# A minibinder for a DUF2470 domain protein from Euzebya

The surface this binder covers has an exposed strand edge, a nonpolar patch where a helix ends, and an acidic turn. It belongs to a DUF2470 domain-containing protein from Euzebya, and the sequence shown may be just one domain. All structures and binding effects described here are computed, not measured.

Target sequence: MGDGRAPAGTLPPMSDYQRAVDHMNADHADALVDIVRHVTGMHVTGVTITSMDDRGFDVEIVDDDTTGTARIPFPDGPIDPSAVRQVMVDMTRRARDEA

Starting binder, 90 residues: SAEAELTLSAEVPIGPGKPLRITISLEREKISRAEARPQGRFMLKILKVARRRAADADARAAVDELRRELEARQAKYPDSPLRLEVEELR

Structure prediction before any mutation:
């Protein structure tokens, strides 16, 4: 619980990163599965980003009869929202190149 | 608060790439045990995969230690959520 605020429901504005979250979840679910496979070694059923900030993103992971959460940091430290798309592309390429 | 959180961490090579730092945090907020159990199972699955893919005996020992610590802390704090963080090291 980083800043002591409740998630969603109590913050009127979405984070500056919310557009990137929505885009990744809507259009790039396979990339998220590949990133999670790269960092965990698990071929999972589904991955959804639940939040993002300048240092990384949180995911909900579904794998058969389990569900869990994980925090995936951006590899090179804090980024601003304008860089998120390129960083996610780079992480996906790395995951796929090393498959 | 940060000082009340318990953190378990190990560097584990997974796959052909650079080593990963796997951190499992036990958070202060409480959830029901029914919600906590699937998180524990998920974390144990992560550690099983990490052990299978570990590059050497030292990496396997680090994963085994992390698993034992996770199990001990879940027994002591069964209603605390678990959060995984994975960081690719250079």
């Amino acid at each position: 619980m980083g800043d002591g605020r409740a998630p969603a429901g109590t913050l009127p504005p979405m984070s500056d990163y919310q557009r990137a979250v929505d885009h990744m979840n809507a259009d790039h679910a396979d990339a998220l599965v590949d990133i999670v496979r790269h960092v965990t070694g698990m071929h999972v059923t589904g991955v959804t980003i639940t939040s993002m900030d300048d240092r990384g993103f949180d995911v909900e992971i579904v794998d058969d009869d389990t569900t869990g959460t994980a925090r995936i940091p951006f590899p090179d430290g804090p980024i601003d929202p304008s860089a998120v798309r390129q960083v996610m592309v780079d992480m996906t390429r790395r995951a796929r190149d090393e498959a | 608060s940060a000082e009340a959180e318990l953190t378990l961490s190990a560097e584990v090579p997974i796959g052909p790439g650079k080593p990963l730092r796997i951190t499992i945090s036990l958070e202060r907020e409480k959830i029901s045990r029914a919600e906590a159990r699937p998180q524990g199972r998920f974390m144990l699955k992560i550690l099983k995969v990490a052990r299978r893919r570990a590059a050497d005996a030292d990496a396997r020992a680090a994963v085994d230690e992390l698993r034992r610590e996770l199990e001990a802390r879940q027994a002591k704090y069964p209603d605390s959520p678990l959060r995984l963080e994975v960081e690719e090291l250079r």

The binder's first helix lies across target Thr40, Met42 and Ile61, while its third strand runs beside target Ala70 and Arg71. Each step makes one or more substitutions in the working design, meaning the best binder so far, and is judged against it.

## Step 1: K45R

Binder Lys45, in the first helix, rests against target Met42 and Thr66 and forms a salt bridge with Asp63. The predicted affinity with K45R trails that of the working design, so lysine stays. The variant has no reliable placement on the target. Since arginine preserves the charge, its broader, flatter tip may be the difficulty.

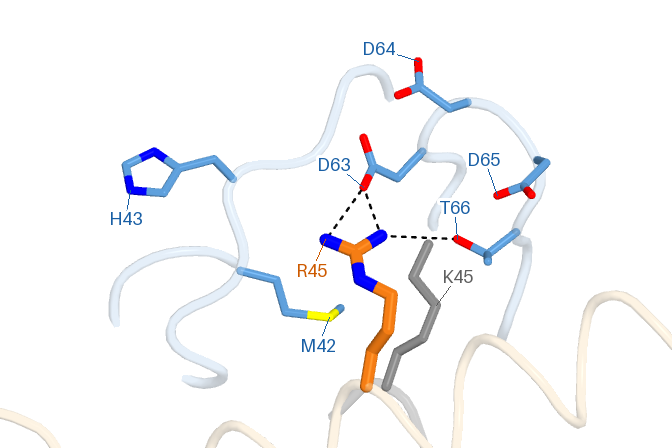
K45R near target Met42, Asp63 and Thr66, with the old side chain gray, the new one orange and target residues blue. These views use one predicted model apiece and draw its polar contacts as dashes; the text goes by what most predictions agree on, which may be fewer bonds.

## Step 2: F42R

Binder Phe42, on the same helix, covers target Met42, Ile61, Thr67 and Gly68. In simulations of the complex, the F42R variant binds far less favorably than the working design and is dropped. Its position is too uncertain to assign contacts, but replacing an aromatic ring with a charge probably suits this largely nonpolar patch poorly.

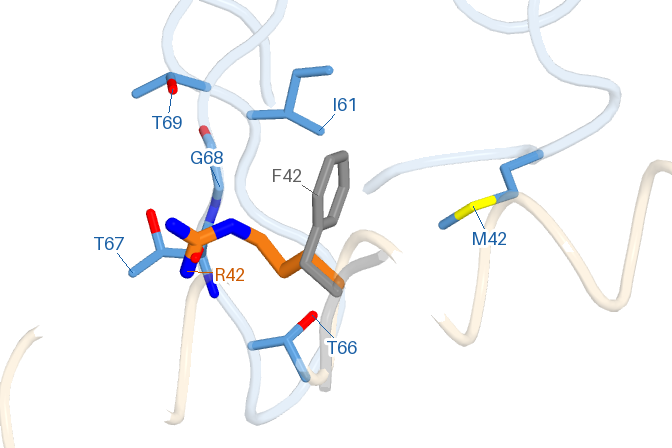
F42R, laid onto the earlier pose, near target Met42, Ile61, Thr67 and Gly68.

## Step 3: E5D

Binder Glu5 sits in a loop with no lasting target contact. Assuming the binder acquires E5D, the complex is predicted to be far more stable, and this variant becomes the working design.

Asp5 makes no steady contact either. Elsewhere, binder Arg53 gains hydrogen bonds to the backbone of target Val39 and Thr40, and binder Lys45 shifts its packing from target Thr66 to Asp63. The effect appears indirect, and the contacts do not reveal its origin.

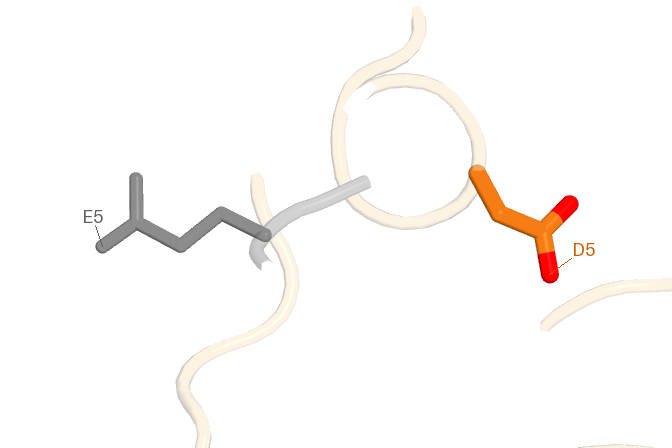
E5D, with the old binder laid onto the new pose and no target residue close enough to draw.

## Step 4: Q39E

Binder Gln39, in the first helix, only grazes target Thr67. If the binder carries Q39E, it is expected to bind much less strongly, so glutamine remains. No dependable arrangement of the complex emerges. Glutamate gives up the amide's hydrogen bond donor and adds negative charge near an acidic part of the target, and either could matter.

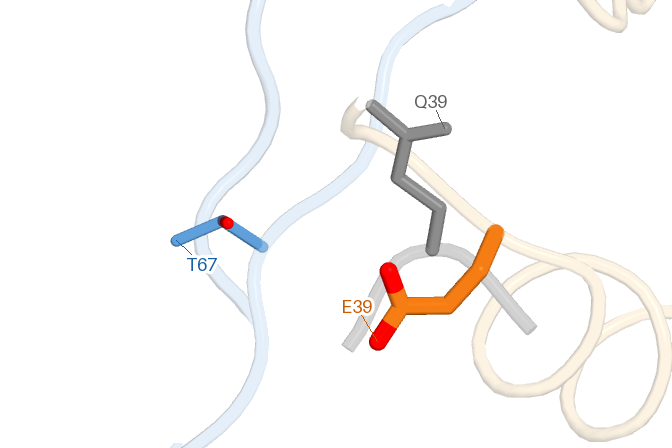
Q39E beside target Thr67.

## Step 5: K18R, L84R and E85F

Binder Lys18 is a loop residue without steady target contact. In the third strand, Leu84 lies against target Ala70 and makes backbone hydrogen bonds with Thr69 and Arg71, while binder Glu85 touches target Arg71 and Pro73. As I read the prediction, these substitutions are a large loss for binding, and none is kept.

The variant cannot be placed with confidence. Extra positive charge near target Arg71 is a plausible cause, though the three effects cannot be separated.

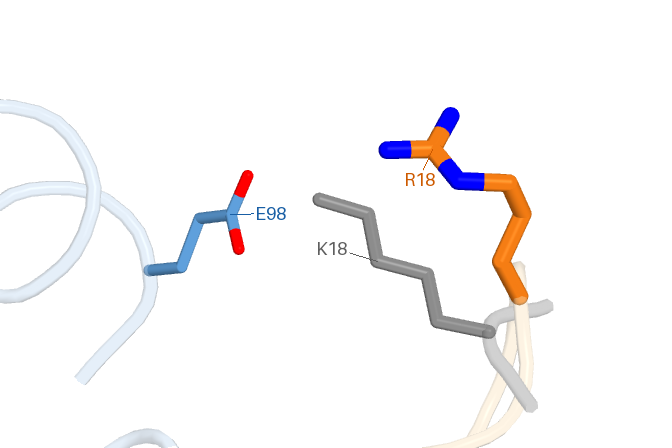
K18R, laid onto the earlier pose, with target Glu98.

## Step 6: I46F

Binder Ile46, one helical turn from Phe42, contacts target Thr40 and Met42. According to the prediction, the I46F variant binds far better and takes over as the working design.

Phenylalanine touches the same residues, and its broad ring probably covers them more fully. Binder Pro38 and Gln39 also gain backbone hydrogen bonds with target Thr67, suggesting that the helix settles differently. Some contacts disappear, including a salt bridge from binder Lys45 to target Asp65.

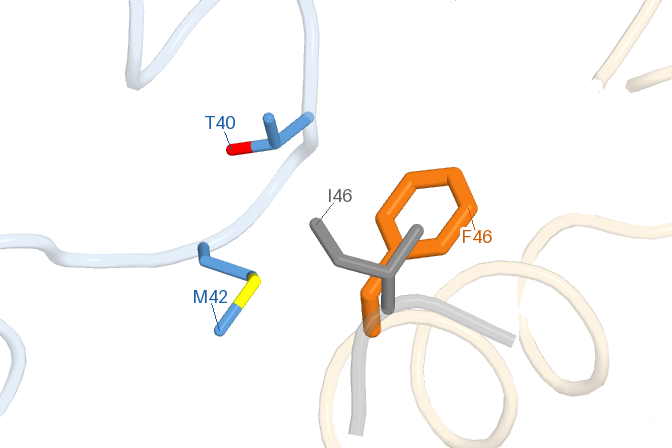
I46F beside target Thr40 and Met42.

## Step 7: F42M, K45Q and R83L

Binder Phe42 covers the patch around target Met42 and Ile61, and binder Lys45 pairs with target Asp63 and Asp64. In the third strand, Arg83 forms a salt bridge with target Asp58, although it also lies against the like-charged Arg71. The computed affinity with all three substitutions falls far below that of the working design, which stands.

The new methionine keeps most of the ring's partners but misses target Thr67. Binder Gln45 and Leu83 only brush the target, and their salt bridges are gone. Lost charge pairing and poorer packing may both contribute.

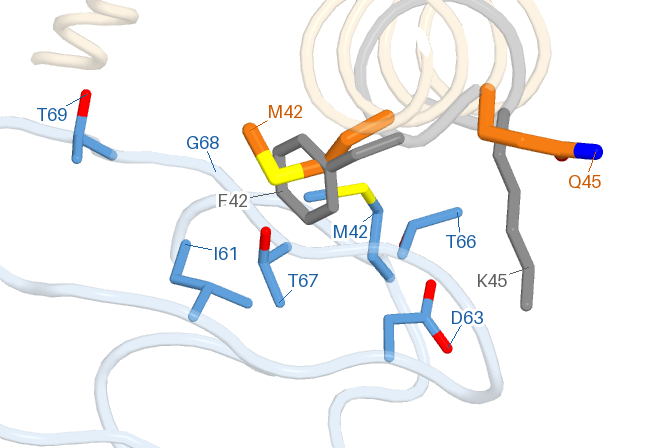
F42M and K45Q near target Met42, Ile61, Asp63 and Thr67.

## Step 8: L84N

Binder Leu84 touches target Ala70 and bonds through its backbone to Thr69 and Arg71. In simulations, the L84N variant binds far less favorably, so leucine is retained.

Asparagine keeps the Ala70 contact and the Arg71 bond but loses the Thr69 bond. Contacts gained elsewhere, including a backbone bond from binder Val86 to target Arg71, do not compensate. A polar amide probably pays a price for shedding water in a site that suits leucine.

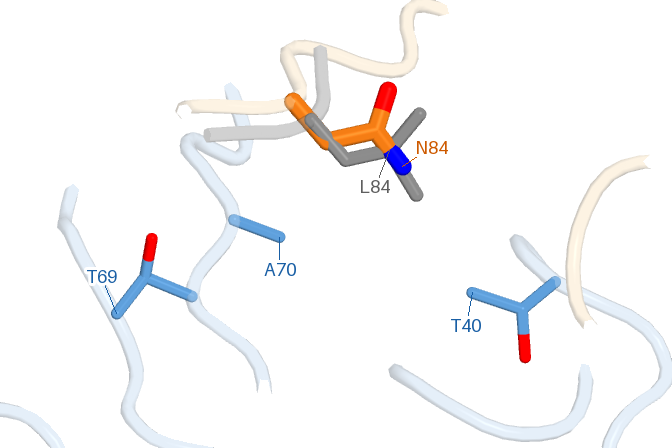
L84N near target Thr40, Thr69 and Ala70.

## Step 9: L6N, P38N and P81A

Binder Leu6 and Pro81 occupy loops and have no persistent target contacts. Pro38, in the first helix, touches target Thr66 and makes a backbone hydrogen bond with Thr67. With these substitutions, the modelled complex is more stable, and all three enter the working design.

Asn38 hydrogen bonds to the backbone of target Thr67, while the new loop residues still make no steady contact. Binder Lys45 regains target Asp65 as binder Arg41 loses it, and binder Arg53 adds bonds to the backbone of target His38 and Val39. No single substitution can be credited.

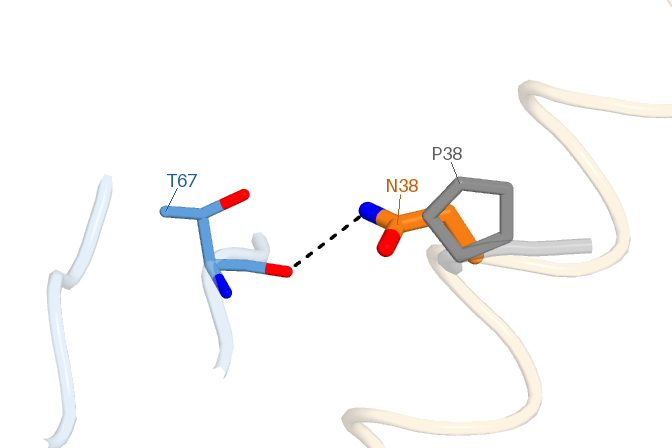
P38N beside target Thr67, with the old binder laid onto the new pose.

## Step 10: N38D

Binder Asn38 hydrogen bonds to the backbone of target Thr67. If given N38D, the binder is expected to bind about as strongly, and the working design is unchanged. Aspartate makes no lasting target contact, which suggests that the asparagine's hydrogen bond contributes little.

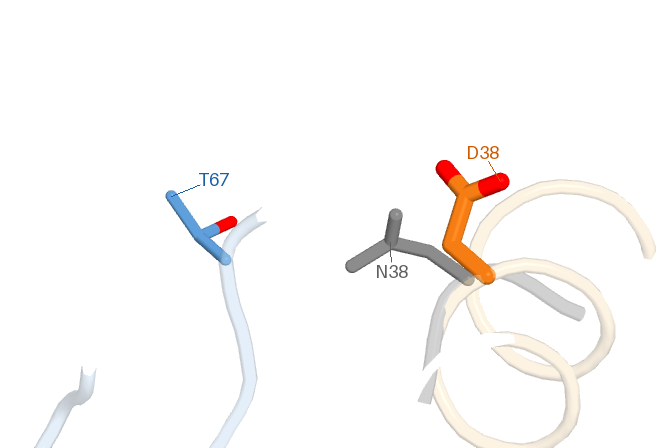
N38D beside target Thr67.

## Step 11: Q39S, F46M and R53S

All three positions lie in the binder's first helix. Gln39 now hydrogen bonds with target Thr69, and Phe46 covers target Thr40 and Met42. Binder Arg53 bonds to the backbone of target His38, Val39 and Thr40 and touches Gly41. I read this combination as a large predicted loss for binding, and it is set aside.

Methionine keeps the ring's partners, but neither serine holds on to the target. Arginine suits the carbonyls exposed at a helix end, which serine is probably too short to reach. The other two substitutions may share responsibility.

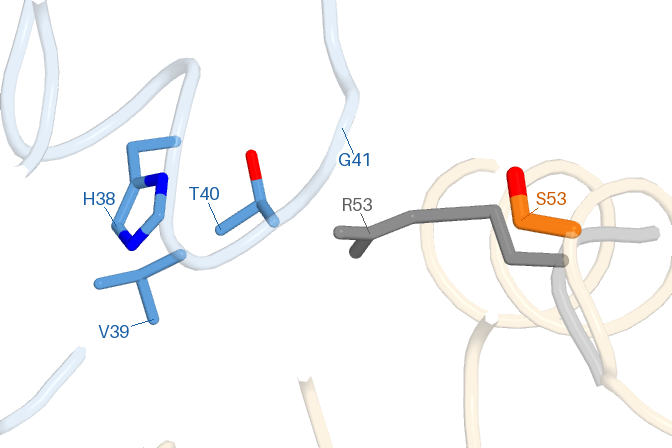
R53S near target His38, Val39, Thr40 and Gly41.

## Step 12: E85K, E87Y and E88A

Along the binder's third strand, Glu85 touches target Arg71 and Pro73, and Glu87 touches Pro73. Binder Glu88 hydrogen bonds with target His38 and forms a salt bridge with Arg94, despite the nearby Glu98. The prediction has this variant binding worse than the working design, so the glutamates stay.

Binder Lys85 keeps only target Arg71, Tyr87 still meets Pro73, and Ala88 has no steady partner. Removing acidic groups near two target arginines plausibly outweighs the hydrogen bonds gained at target Thr67 and Thr69.

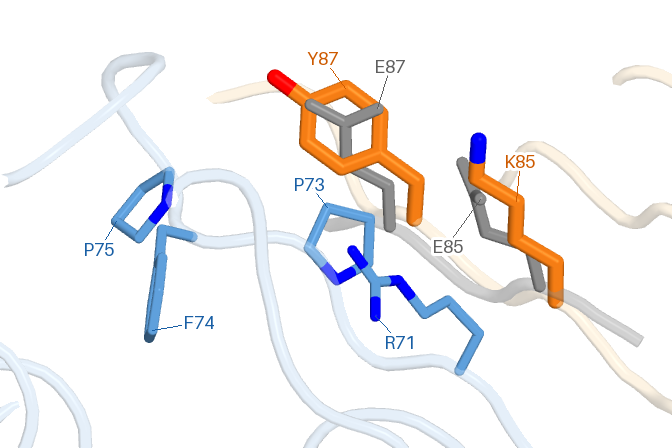
E85K and E87Y near target Arg71, Pro73, Phe74 and Pro75.

## Step 13: E88P

Here binder Glu88, the partner of target His38 and Arg94, changes alone. The predicted affinity with E88P is lower than the working design's, and the substitution is discarded. Proline holds neither partner, and binder Lys45 loses its packing against target Met42 and Asp63. The missing carboxylate may explain the result, although proline could also distort the strand.

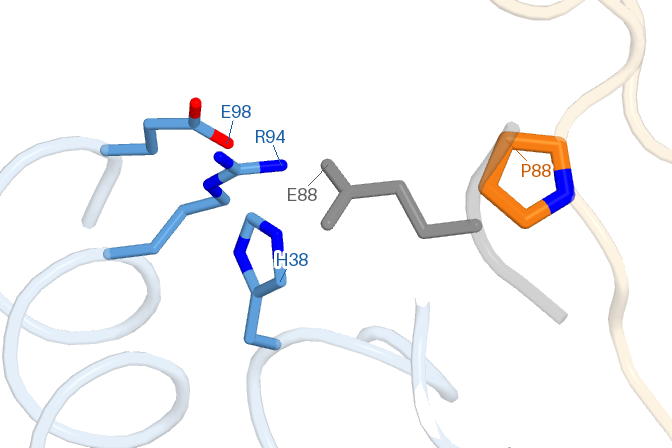
E88P near target His38, Arg94 and Glu98.

## Step 14: R53Q, R83Q and L84K

Binder Arg53 bonds to the target's helix end, binder Arg83 pairs with target Asp58, and binder Leu84 meets target Ala70 and Arg71. In simulations, this variant binds far less favorably and is not carried forward.

The binder shifts on the target. Its Gln53 merely skims target Gly41, its Gln83 and Lys84 lose steady contact, and its Phe46 leaves target Thr40. Disturbing helix and strand together probably unseats it, with each substitution's share unknown.

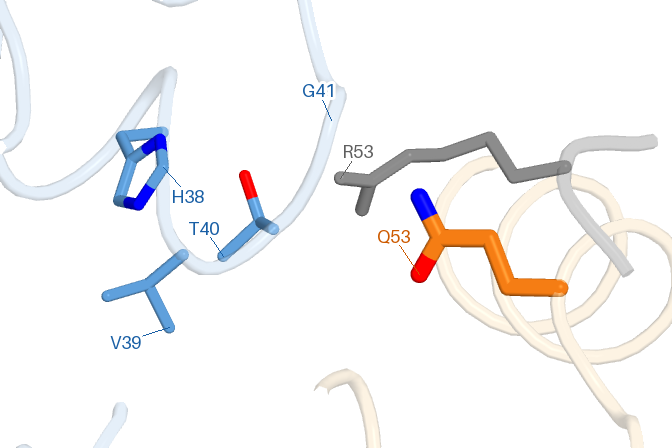
R53Q near target His38, Val39, Thr40 and Gly41.

## Step 15: L20M, L84I and E88M

Binder Leu20, in the second strand, lightly touches target Val39. Binder Leu84 sits against target Ala70, and binder Glu88 engages target His38 and Arg94. Should the binder acquire these substitutions, the complex is predicted to be far less stable, so the working design stands.

Met20 and Ile84 keep their predecessors' contacts, whereas Met88 has no lasting partner. Losing the glutamate is the most visible change, but isoleucine's different branching might also fit poorly.

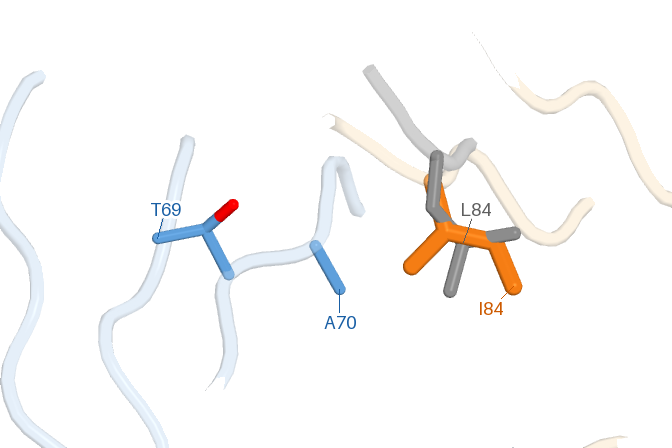
L84I beside target Thr69 and Ala70.

## Step 16: V49L

Binder Val49, in the first helix, rests on target Gly41. If edited by V49L, the binder is expected to bind about as strongly, and valine stays. Leucine contacts target Met42 instead, apparently trading one modest packing interaction for another.

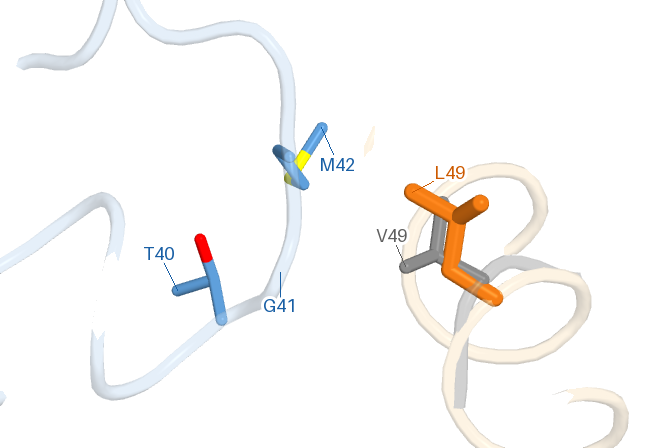
V49L near target Thr40, Gly41 and Met42.

## Step 17: D58E

The binder's own Asp58 lies in its second helix, without steady target contact. To my eye, D58E makes little difference to predicted binding, and it is not adopted. Glutamate keeps the charge and likewise stays off the target. The salt bridge between binder Glu88 and target Arg94 disappears, hinting that this pair is not essential by itself.

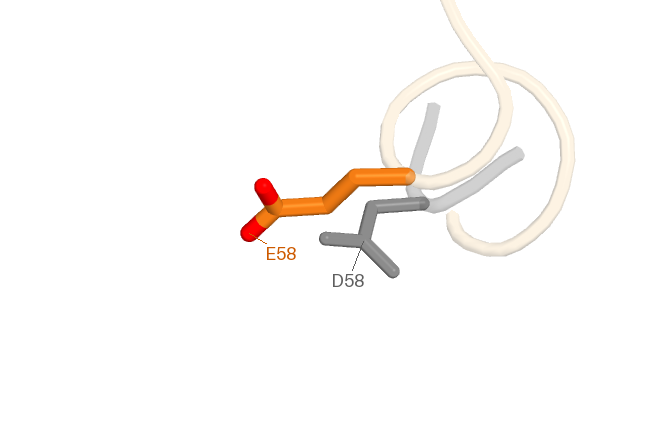
D58E, with no target residue close enough to draw.

## What this target wants from a binder

The best design overall comes from step 9 and carries E5D, L6N, P38N, I46F and P81A. It is predicted to bind far better than the start, with a confidently modelled interface.

Final binder: SAEADNTLSAEVPIGPGKPLRITISLEREKISRAEARNQGRFMLKFLKVARRRAADADARAAVDELRRELEARQAKYPDSALRLEVEELR

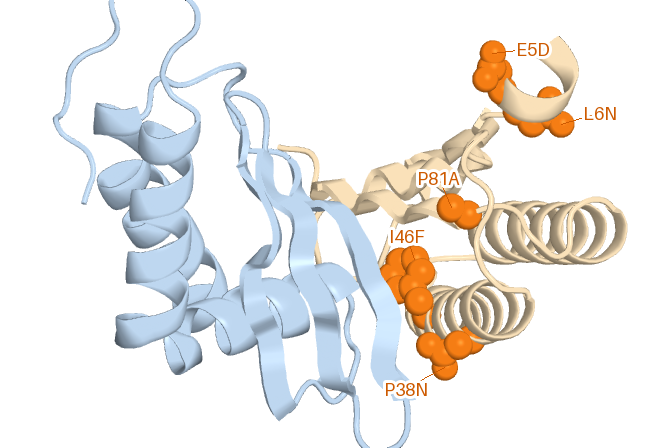
The final complex, with the target pale blue, the binder pale orange and side chains that differ from the start as orange spheres.

On the binder's first helix, the predictions favor phenylalanines at 42 and 46, covering the patch around target Met42. They favor lysine at 45 facing the acidic turn, and glutamine at 39 beside target Thr69. Arginine at 53 appears well suited to the target's helix end, though it is only ever replaced alongside other residues.

On the third strand, they favor leucine at 84 against target Ala70, with backbone pairing to Arg71. Glutamate at 88 suits target His38 and Arg94, and arginine at 83 complements target Asp58, the latter on evidence from combined substitutions only. Binder positions 38, 49 and 58 tolerate the conservative changes tried, while aspartate at 5 is favored for reasons the contacts leave open.

The predictions argue against arginine at binder positions 42 or 45, negative charge at 39, polar side chains at 84, and removing the glutamate at 88.